User: The target is the protein with UniProt accession A7UA95, possibly just one domain of it.

Target sequence: ASLSLLSISDLVPDLQFIFFWMSNAIEILYFIQQKSPAYMQTIELMDDKAGSKESLLSATISANEEAMTILEEVIMYTFQQCVYYITKTLYVVLPGLLDCNPFGTEPSSEQCRRAAGVCVCAVCVMPEAVRRVVSVFQTTSDLLQQYQVHSEIQSQMFAYLFFFTNVSLFNQLIDKGPARGWFQRSRVLQIQASVKILLDWAKGAGHNHLAQKFFAKFCSTVTILASPPQQLSQMSWKALCAEHPSLKPVQLHRILTQYQLMAELGPLPIWQPSSEDEAYIYRTVDLLESFENH

Starting binder: SDEAERMAEDARRMIEEAQRLAEQGNHEEAIRLLVEAAEIAARSGDPYLIAKVALLAIVAALQTGDEDVIRRAEEILRRAKELMRS

Computed backbone of the complex, before any changes:
């Protein structure tokens, strides 16, 4: 039986519940931080005839530490719950980026199709597979703004979503790419165009730095695979490592092997690993990335 | 004041008992006790007690799918937020 594609919209009620309680926990922490100096001053001004001032100060410090412990637990729990729901959806929709054709996309709604010459909506001209991925990121952004979640938590959430996207796409490309034809030049150019749509979203949303840092391995892979053969074959191994530091030697070696095969550049090795990297190009335990490095 | 300090001690005892009940899985009774503790904490003037009651209500809401527990936690939170702004 075929499974229905998960939509982020089906998870919005659960995410709203979690963000509601997360944002209230943050508000309470702000209250503690705002009131702490004044309350401590009140204790310092008390008449200390019976020595009770020292005991109250100790209790106050202990209460503050306990409140911080509870807050940390709530923040960590709610963050993990959000990530679980969002990445469950991402896991289902991300493979479509590897199979879609962004160059042949028609408007997705009748209203947009009828107004194509007057109004072009970015969502309406995207391939459906790309739209599903962007919708996950956009809905997450909208909910974080709706509940006024602290900017540090927003940054951590998107850092993890880009990391998850990076690992998922990279592992699938390496693992399934030969059998699925994803290393063919025309296919790589389509993948590059689809990835650019997501990167443009990240830039417009103010998350470009996070995407650059946490989505780097897959983007580097696509950049290498999309390079013209004349340009790539003239680059040394050292130059490629310097340009693409996110790639481990075994990963770079595998990507270049696939590139050479698909570009029909003959069987003789073109790129010679540095002596430092030569020991690592066959470490297959390092080929795929782990989702546990979040 | 002696009255405020006594109320703070009463609120702390009730909060500790609510934490013990919650650790035992008895979230309904824990929340009921937190409702009482919120009013006493408010009269004590200690901002950390008000915040702690609200935080424990949030924990209860997140740990249970029981509509009554969640509704009571929302009520405690609403009341605590009113007191935080007074």
């Amino acid at each position: 039986a075929s499974l229905s594609l998960l939509s982020i919209s089906d998870l919005v009620p659960d995410l709203q519940f979690i963000f509601f309680w997360m944002s209230n926990a943050i508000e309470i922490l702000y209250f503690i931080q705002q009131k702490s100096p004044a309350y401590m001053q009140t204790i310092e001004l008390m008449d200390d005839k019976a020595g009770s001032k020292e005991s109250l100060l100790s209790a106050t410090i202990s209460a503050n530490e306990e409140a911080m412990t509870i807050l940390e637990e709530v923040i960590m729990y709610t963050f993990q719950q959000c990530v679980y729901y969002i990445t469950k959806t991402l896991y289902v929709v991300l493979p479509g980026l590897l199979d879609c054709n962004p160059f042949g996309t028609e408007p997705s709604s009748e209203q947009c199709r009828r107004a194509a010459g007057v109004c072009v909506c970015a969502v309406c001209v995207m391939p459906e597979a790309v739209r599903r991925v962007v919708s996950v990121f956009q809905t997450t952004s909208d909910l974080l703004q709706q509940y006024q979640v602290h900017s540090e938590i927003q940054s951590q959430m998107f850092a993890y979503l880009f990391f998850f996207t990076n690992v998922s796409l990279f592992n699938q490309l390496i693992d399934k790419g030969p059998a699925r034809g994803w290393f063919q030049r025309s296919r790589v150019l389509q993948i590059q165009a689809s990835v650019k749509i997501l990167l443009d979203w990240a830039k417009g949303a103010g998350h470009n730095h996070l995407a650059q840092k946490f989505f780097a391995k897959f983007c580097s892979t696509v950049t290498i695979l999309a390079s013209p053969p004349q340009q790539l074959s003239q680059m040394s191994w050292k130059a490629l490592c310097a340009e693409h530091p996110s790639l481990k030697p075994v990963q770079l070696h595998r990507i270049l092997t696939q590139y050479q095969l698909m570009a029909e550049l003959g069987p003789l090795p073109i790129w010679q690993p540095s002596s430092e990297d030569e020991a690592y190009i066959y470490r297959t335990v390092d080929l795929l990335e782990s989702f546990e490095n979040h | 004041s002696d009255e405020a300090e006594r109320m703070a001690e009463d609120a702390r005892r009730m909060i500790e008992e609510a934490q013990r009940l919650a650790e035992q899985g008895n979230h309904e009774e824990a929340i009921r006790l937190l409702v009482e503790a919120a009013e006493i904490a408010a009269r004590s003037g200690d901002p950390y007690l008000i915040a702690k009651v609200a935080l424990l209500a949030i924990v209860a809401a997140l740990q249970t799918g029981d509509e009554d527990v969640i509704r009571r936690a929302e009520e405690i939170l609403r009341r605590a937020k009113e007191l935080m702004r007074s």

Advisor: All structures and effects on binding here are computed predictions, not measurements.

User: Do V35L, L56M, V59T and A60I make this binder stickier to the target?

Advisor: Yes, it is predicted to be stickier, and this mutant becomes the current lead. Binder position 59, in helix 3, only grazes target Ile70 and Val74 as either valine or threonine. The other three positions have no steady target contact before or after, so the contacts don't explain the gain.

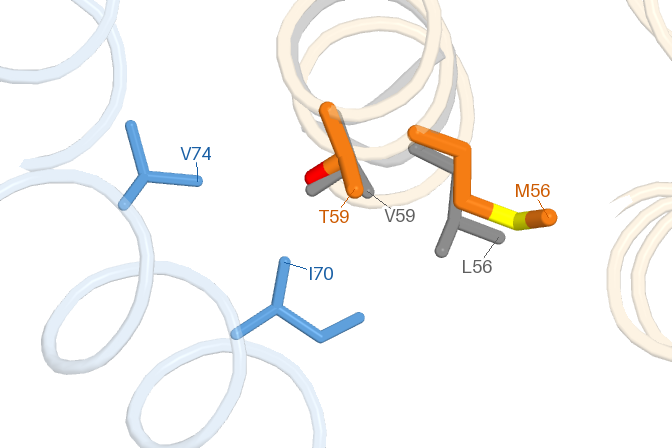
V59T and L56M near target Ile70 and Val74, with old side chains gray, new ones orange and target residues blue. Here and below, any dashes link polar atoms that lie close in one sampled model; the text follows the consensus of the predictions, so the two can differ.

User: Is combining Y48L, I58R, L62F and M84D beneficial, detrimental or neutral?

Advisor: Highly detrimental, by prediction, and the binder can no longer be placed reliably. In the current lead, Tyr48 hydrogen-bonds to target Ser36, Ile58 and Leu62 rest against target Trp21, and Met84 covers target Ile28 and Phe31. Charges at 58 and 84 probably suit these greasy surfaces poorly, though no substitution is isolated.

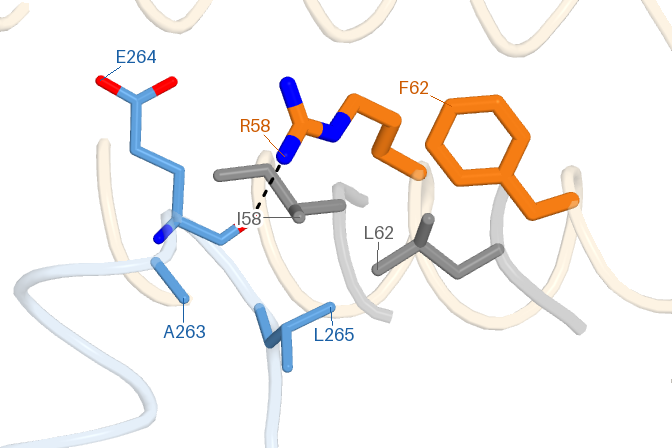
I58R and L62F, with the old binder overlaid on the new pose, near target Ala263, Glu264 and Leu265.

User: What would you expect from Q19L, M56T, T59V and I76V?

Advisor: Expect stronger binding, probably; this becomes the current lead. The binder's restored Val59 brushes target Ile70 and Val74 just as threonine does. Positions 19, 56 and 76 make no lasting target contact either way, leaving the improvement unexplained.

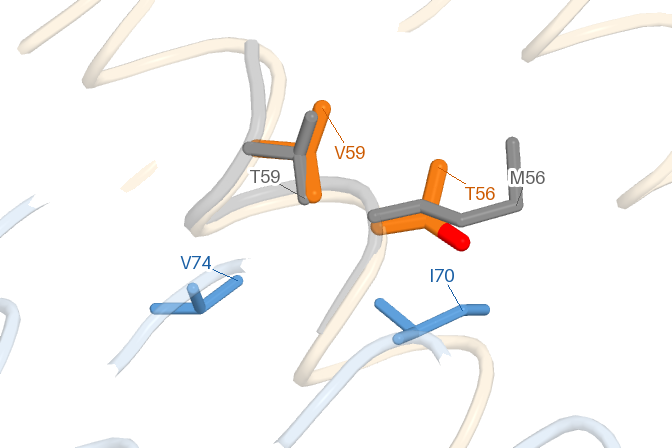
T59V and M56T near target Ile70 and Val74.

User: How does binding shift, if at all, with A51H and M84Y?

Advisor: Predicted binding shifts sharply downward, with no dependable bound arrangement. The current lead's Ala51 sits against target Phe31 and Ile32, and its Met84 against Ile28 and Phe31. Bulky rings may crowd this hydrophobic patch, but either substitution could be responsible.

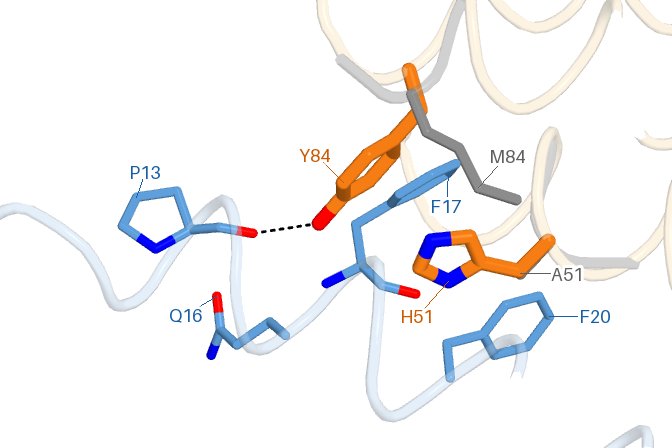
M84Y and A51H, with the old binder overlaid on the new pose, near target Pro13, Gln16, Phe17 and Phe20.

User: Do L19Q and L77F leave affinity intact?

Advisor: Yes, predicted affinity is about the same, so the current lead stays. In binder helix 4, Phe77 keeps leucine's contacts with target Trp21 and Asn24 and adds Ile28, while position 19 remains uninvolved. Losses elsewhere, including binder Lys81's hydrogen bond to target Asn24, may offset the extra packing.

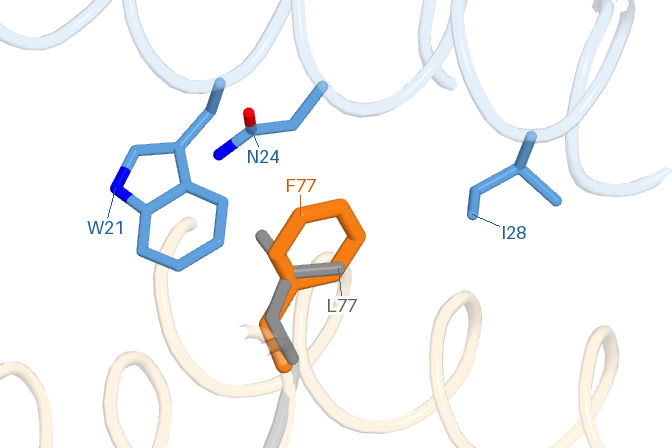
L77F beside target Trp21, Asn24 and Ile28.

User: How does A51V affect the thermodynamic favorability of binding?

Advisor: Computed favorability goes down slightly, so alanine stays. Binder Val51 meets the same target residues, Phe31 and Ile32, but binder Asp46, Pro47 and Tyr48 lose contact with target Tyr39, Phe31 and Ile32, respectively. The added bulk may nudge the start of helix 3, although Tyr48 gains a hydrogen bond to target Asn64.

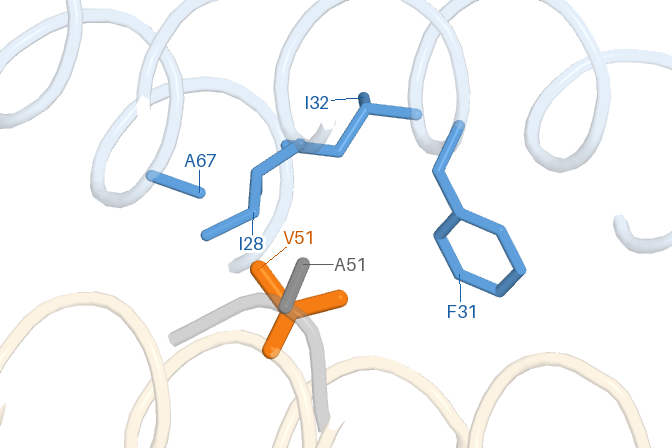
A51V among target Ile28, Phe31, Ile32 and Ala67.

User: Do L19Q and L62F make the binder stickier?

Advisor: No, it is modelled as less sticky, and neither is kept. Binder Phe62 retains leucine's contacts with target Trp21, Tyr77 and Thr78 and reaches Phe17, while binder Gln19 now skims target Glu66 and Ile70. Binder Met84 loses target Ile28, so the ring may alter how the binder sits, though its effect isn't isolated.

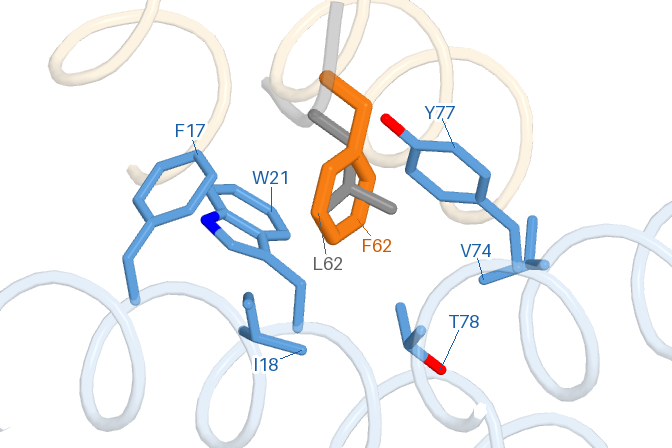
L62F among target Phe17, Trp21, Tyr77 and Thr78.

User: Choose one label for E9L, L19Q and L55I together: beneficial, detrimental or neutral.

Advisor: Slightly beneficial in the prediction, making this the current lead. Binder Ile55, like leucine, nestles against the hydrophobic target residues Ile28, Ala67, Ile70 and Leu71. Its different branching might fit better, but the helix 1 substitutions at 9 and 19 could contribute without steadily touching the target.

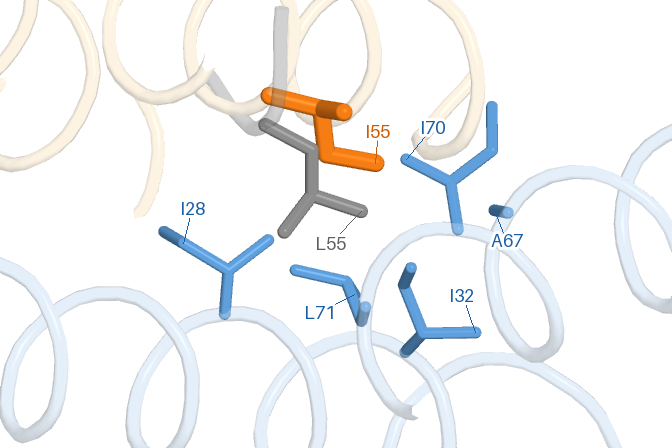
L55I among target Ile28, Ala67, Ile70 and Leu71.

User: What would you expect if D46F, Y48T, I58L, K81E and M84R were applied?

Advisor: Expect much weaker binding, likely, so the current lead stands. Binder Thr48 gives up tyrosine's broad packing and its hydrogen bonds to target Ser36 and Asn64. Binder Glu81 replaces a salt bridge to target Glu27 with a like charge. Both are plausible causes. More subtly, binder Phe46 still meets target Tyr39, Leu58 trades target Asn24 for Ile28, and Arg84 keeps target Phe31 but loses Ile28.

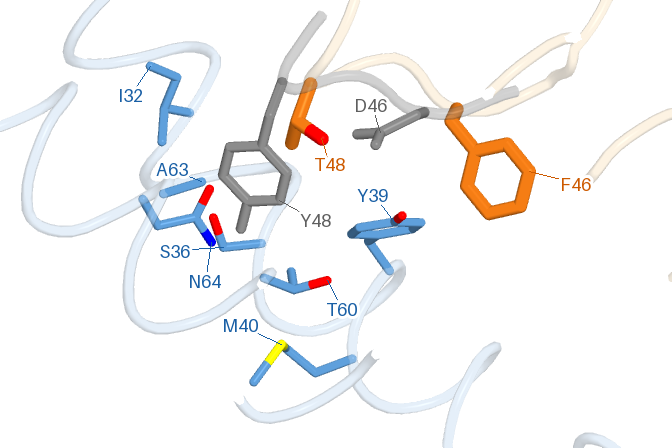
Y48T and D46F near target Ser36, Tyr39, Thr60 and Asn64.

User: Does binding shift with L9E, I55L and K81R?

Advisor: It shifts slightly downward in the prediction, and none is adopted. Binder Arg81 preserves lysine's hydrogen bond to target Asn24 and salt bridge to Glu27, but loses the packing against Glu27. Binder position 55 keeps its partners and position 9 still has none. Either the arginine or the two reversions could account for the dip.

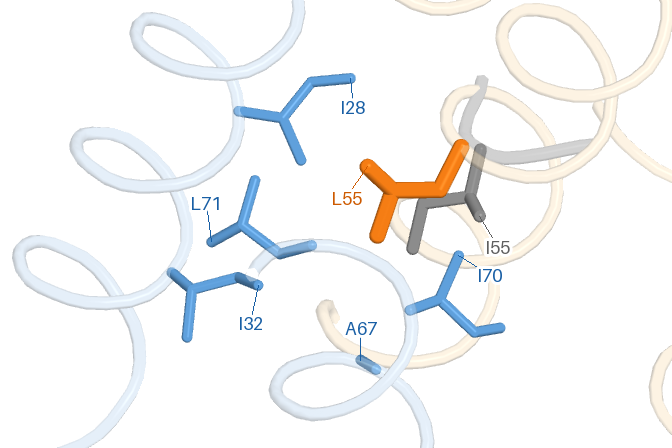
I55L among target Ile28, Ala67, Ile70 and Leu71.

User: Is affinity left intact by A38V, G45N, I50L, A51V and I60L?

Advisor: Predicted affinity actually increases slightly, and this becomes the current lead. Binder positions 50 and 51 both lose target Phe31, with Val51 retaining Ile32. Binder Asn45 grazes target Tyr39 as glycine does, and positions 38 and 60 stay off the interface. The contacts offer no explanation, but since A51V alone is slightly unfavorable, its companions probably compensate.

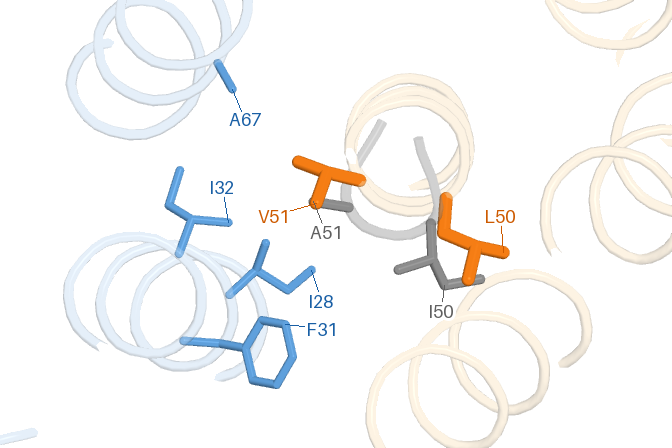
A51V and I50L near target Ile28, Phe31, Ile32 and Ala67.

User: How is the favorability of binding affected by N45G and R78W?

Advisor: Computed favorability is essentially unaffected, so neither carries forward. Binder Trp78 leans on target Phe20, where arginine has no steady contact, and loop position 45 still brushes target Tyr39. Losses elsewhere, including binder Arg85's salt bridge to target Glu27, may cancel any gain.

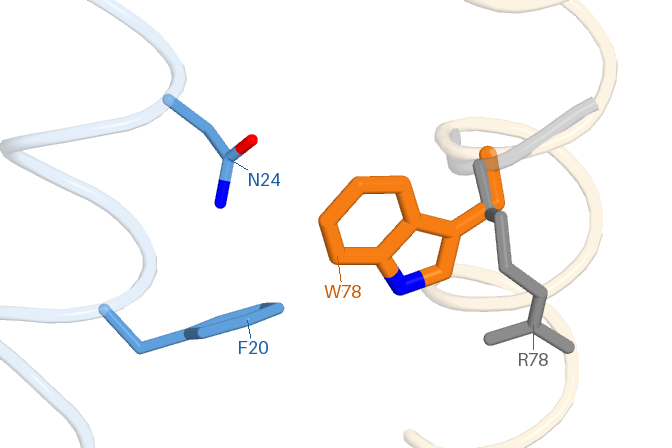
R78W beside target Phe20 and Asn24.

User: Is the binder stickier with P47W, I58S and R85K?

Advisor: No, it is predicted to be far less sticky, and the mutant is dropped. Binder Trp47 extends proline's contact with target Tyr39 to Phe31, Ile32, Lys35 and Ser36. However, binder Ser58 keeps target Trp21 while losing Ala25, and Lys85 lacks arginine's salt bridge to target Glu27. A small polar residue at hydrophobic position 58 may be costly, though the substitutions aren't separated.

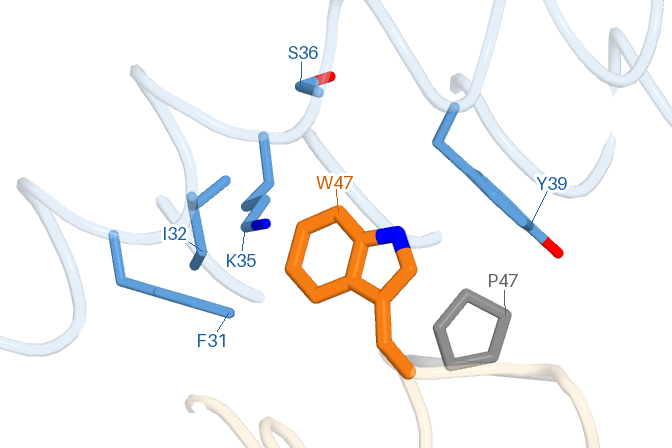
P47W beside target Phe31, Ile32, Lys35, Ser36 and Tyr39.

User: Which label fits L77N: beneficial, detrimental or neutral?

Advisor: Neutral, as modelled, so leucine remains. Binder Asn77 still touches target Trp21 but loses Asn24, while binder Asn45 gains a backbone hydrogen bond to target Tyr39. Together with the phenylalanine mutant, this suggests position 77 tolerates varied chemistry.

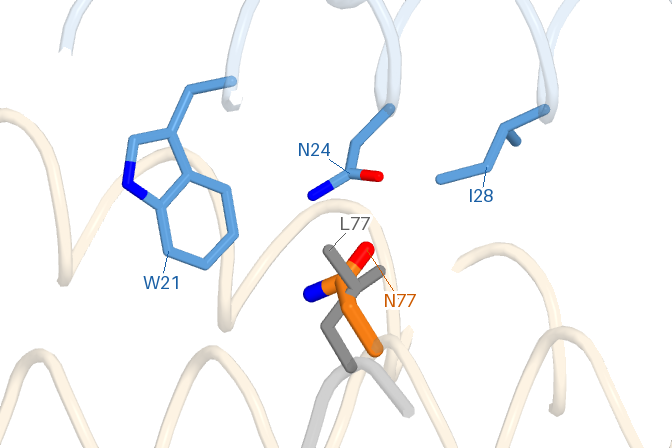
L77N beside target Trp21, Asn24 and Ile28.

User: What should I expect from N45G and D46E?

Advisor: Expect roughly unchanged binding, with the current lead retained. In this binder loop, position 45 only skims target Tyr39 either way, and neither acid at 46 holds a target contact, so there is probably little to disturb.

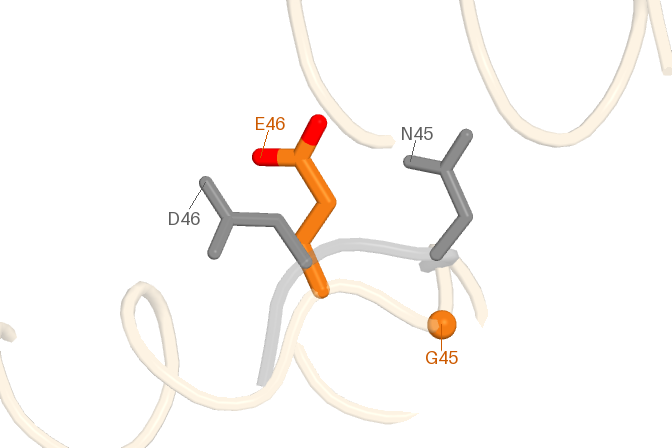
N45G and D46E, with no target residue close enough to draw.

User: How does binding shift, if at all, with H27Y and N45G?

Advisor: Predicted binding doesn't shift appreciably, and neither is kept. Binder position 27, in helix 2, engages the target as neither histidine nor tyrosine, and position 45 stays at the fringe of target Tyr39. New packing elsewhere against target Ile28 and Phe31 brings no evident benefit.

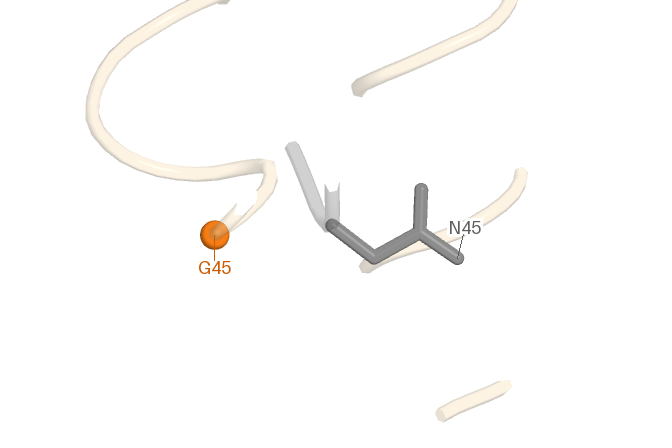
N45G, with no target residue close enough to draw.

User: Which design is best overall?

Advisor: The current lead, which is predicted to bind far better than the start, with a confidently modelled interface. It carries E9L, V35L, A38V, G45N, I50L, A51V, L55I, L56T, A60L and I76V.

Final binder: SDEAERMALDARRMIEEAQRLAEQGNHEEAIRLLLEAVEIAARSNDPYLLVKVAITAIVLALQTGDEDVIRRAEEVLRRAKELMRS

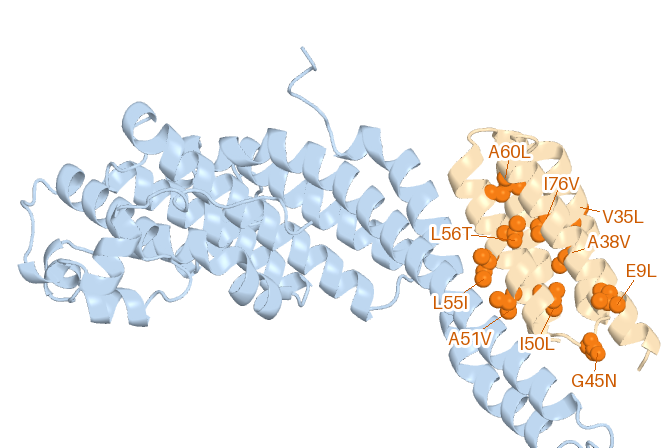
The final complex, with the target pale blue, the binder pale orange and side chains that differ from the start as orange spheres.

User: What does this target want from a binder?

Advisor: The predictions favor a hydrophobic face on binder helices 3 and 4, flanked by polar anchors. Tyr48 lies against target Tyr39 and hydrogen-bonds to Ser36 and Asn64. A small nonpolar side chain at 51 meets target Ile32, and aliphatic ones at 55, 58 and 62 cover target Ile70, Leu71 and Trp21. Met84 rests on target Phe31, while positive Lys81 and Arg85 pair with target Glu27.

Binder positions 45 and 77 appear tolerant. Mutants that shrink 48, put a ring at 51 or 62, make 58 polar, reverse the charge at 81 or replace Met84 fare worse, although these substitutions all come in combinations. Larger rings add contacts without an accompanying predicted gain. The favored designs preserve the anchors and combine modest interface substitutions with others away from the target.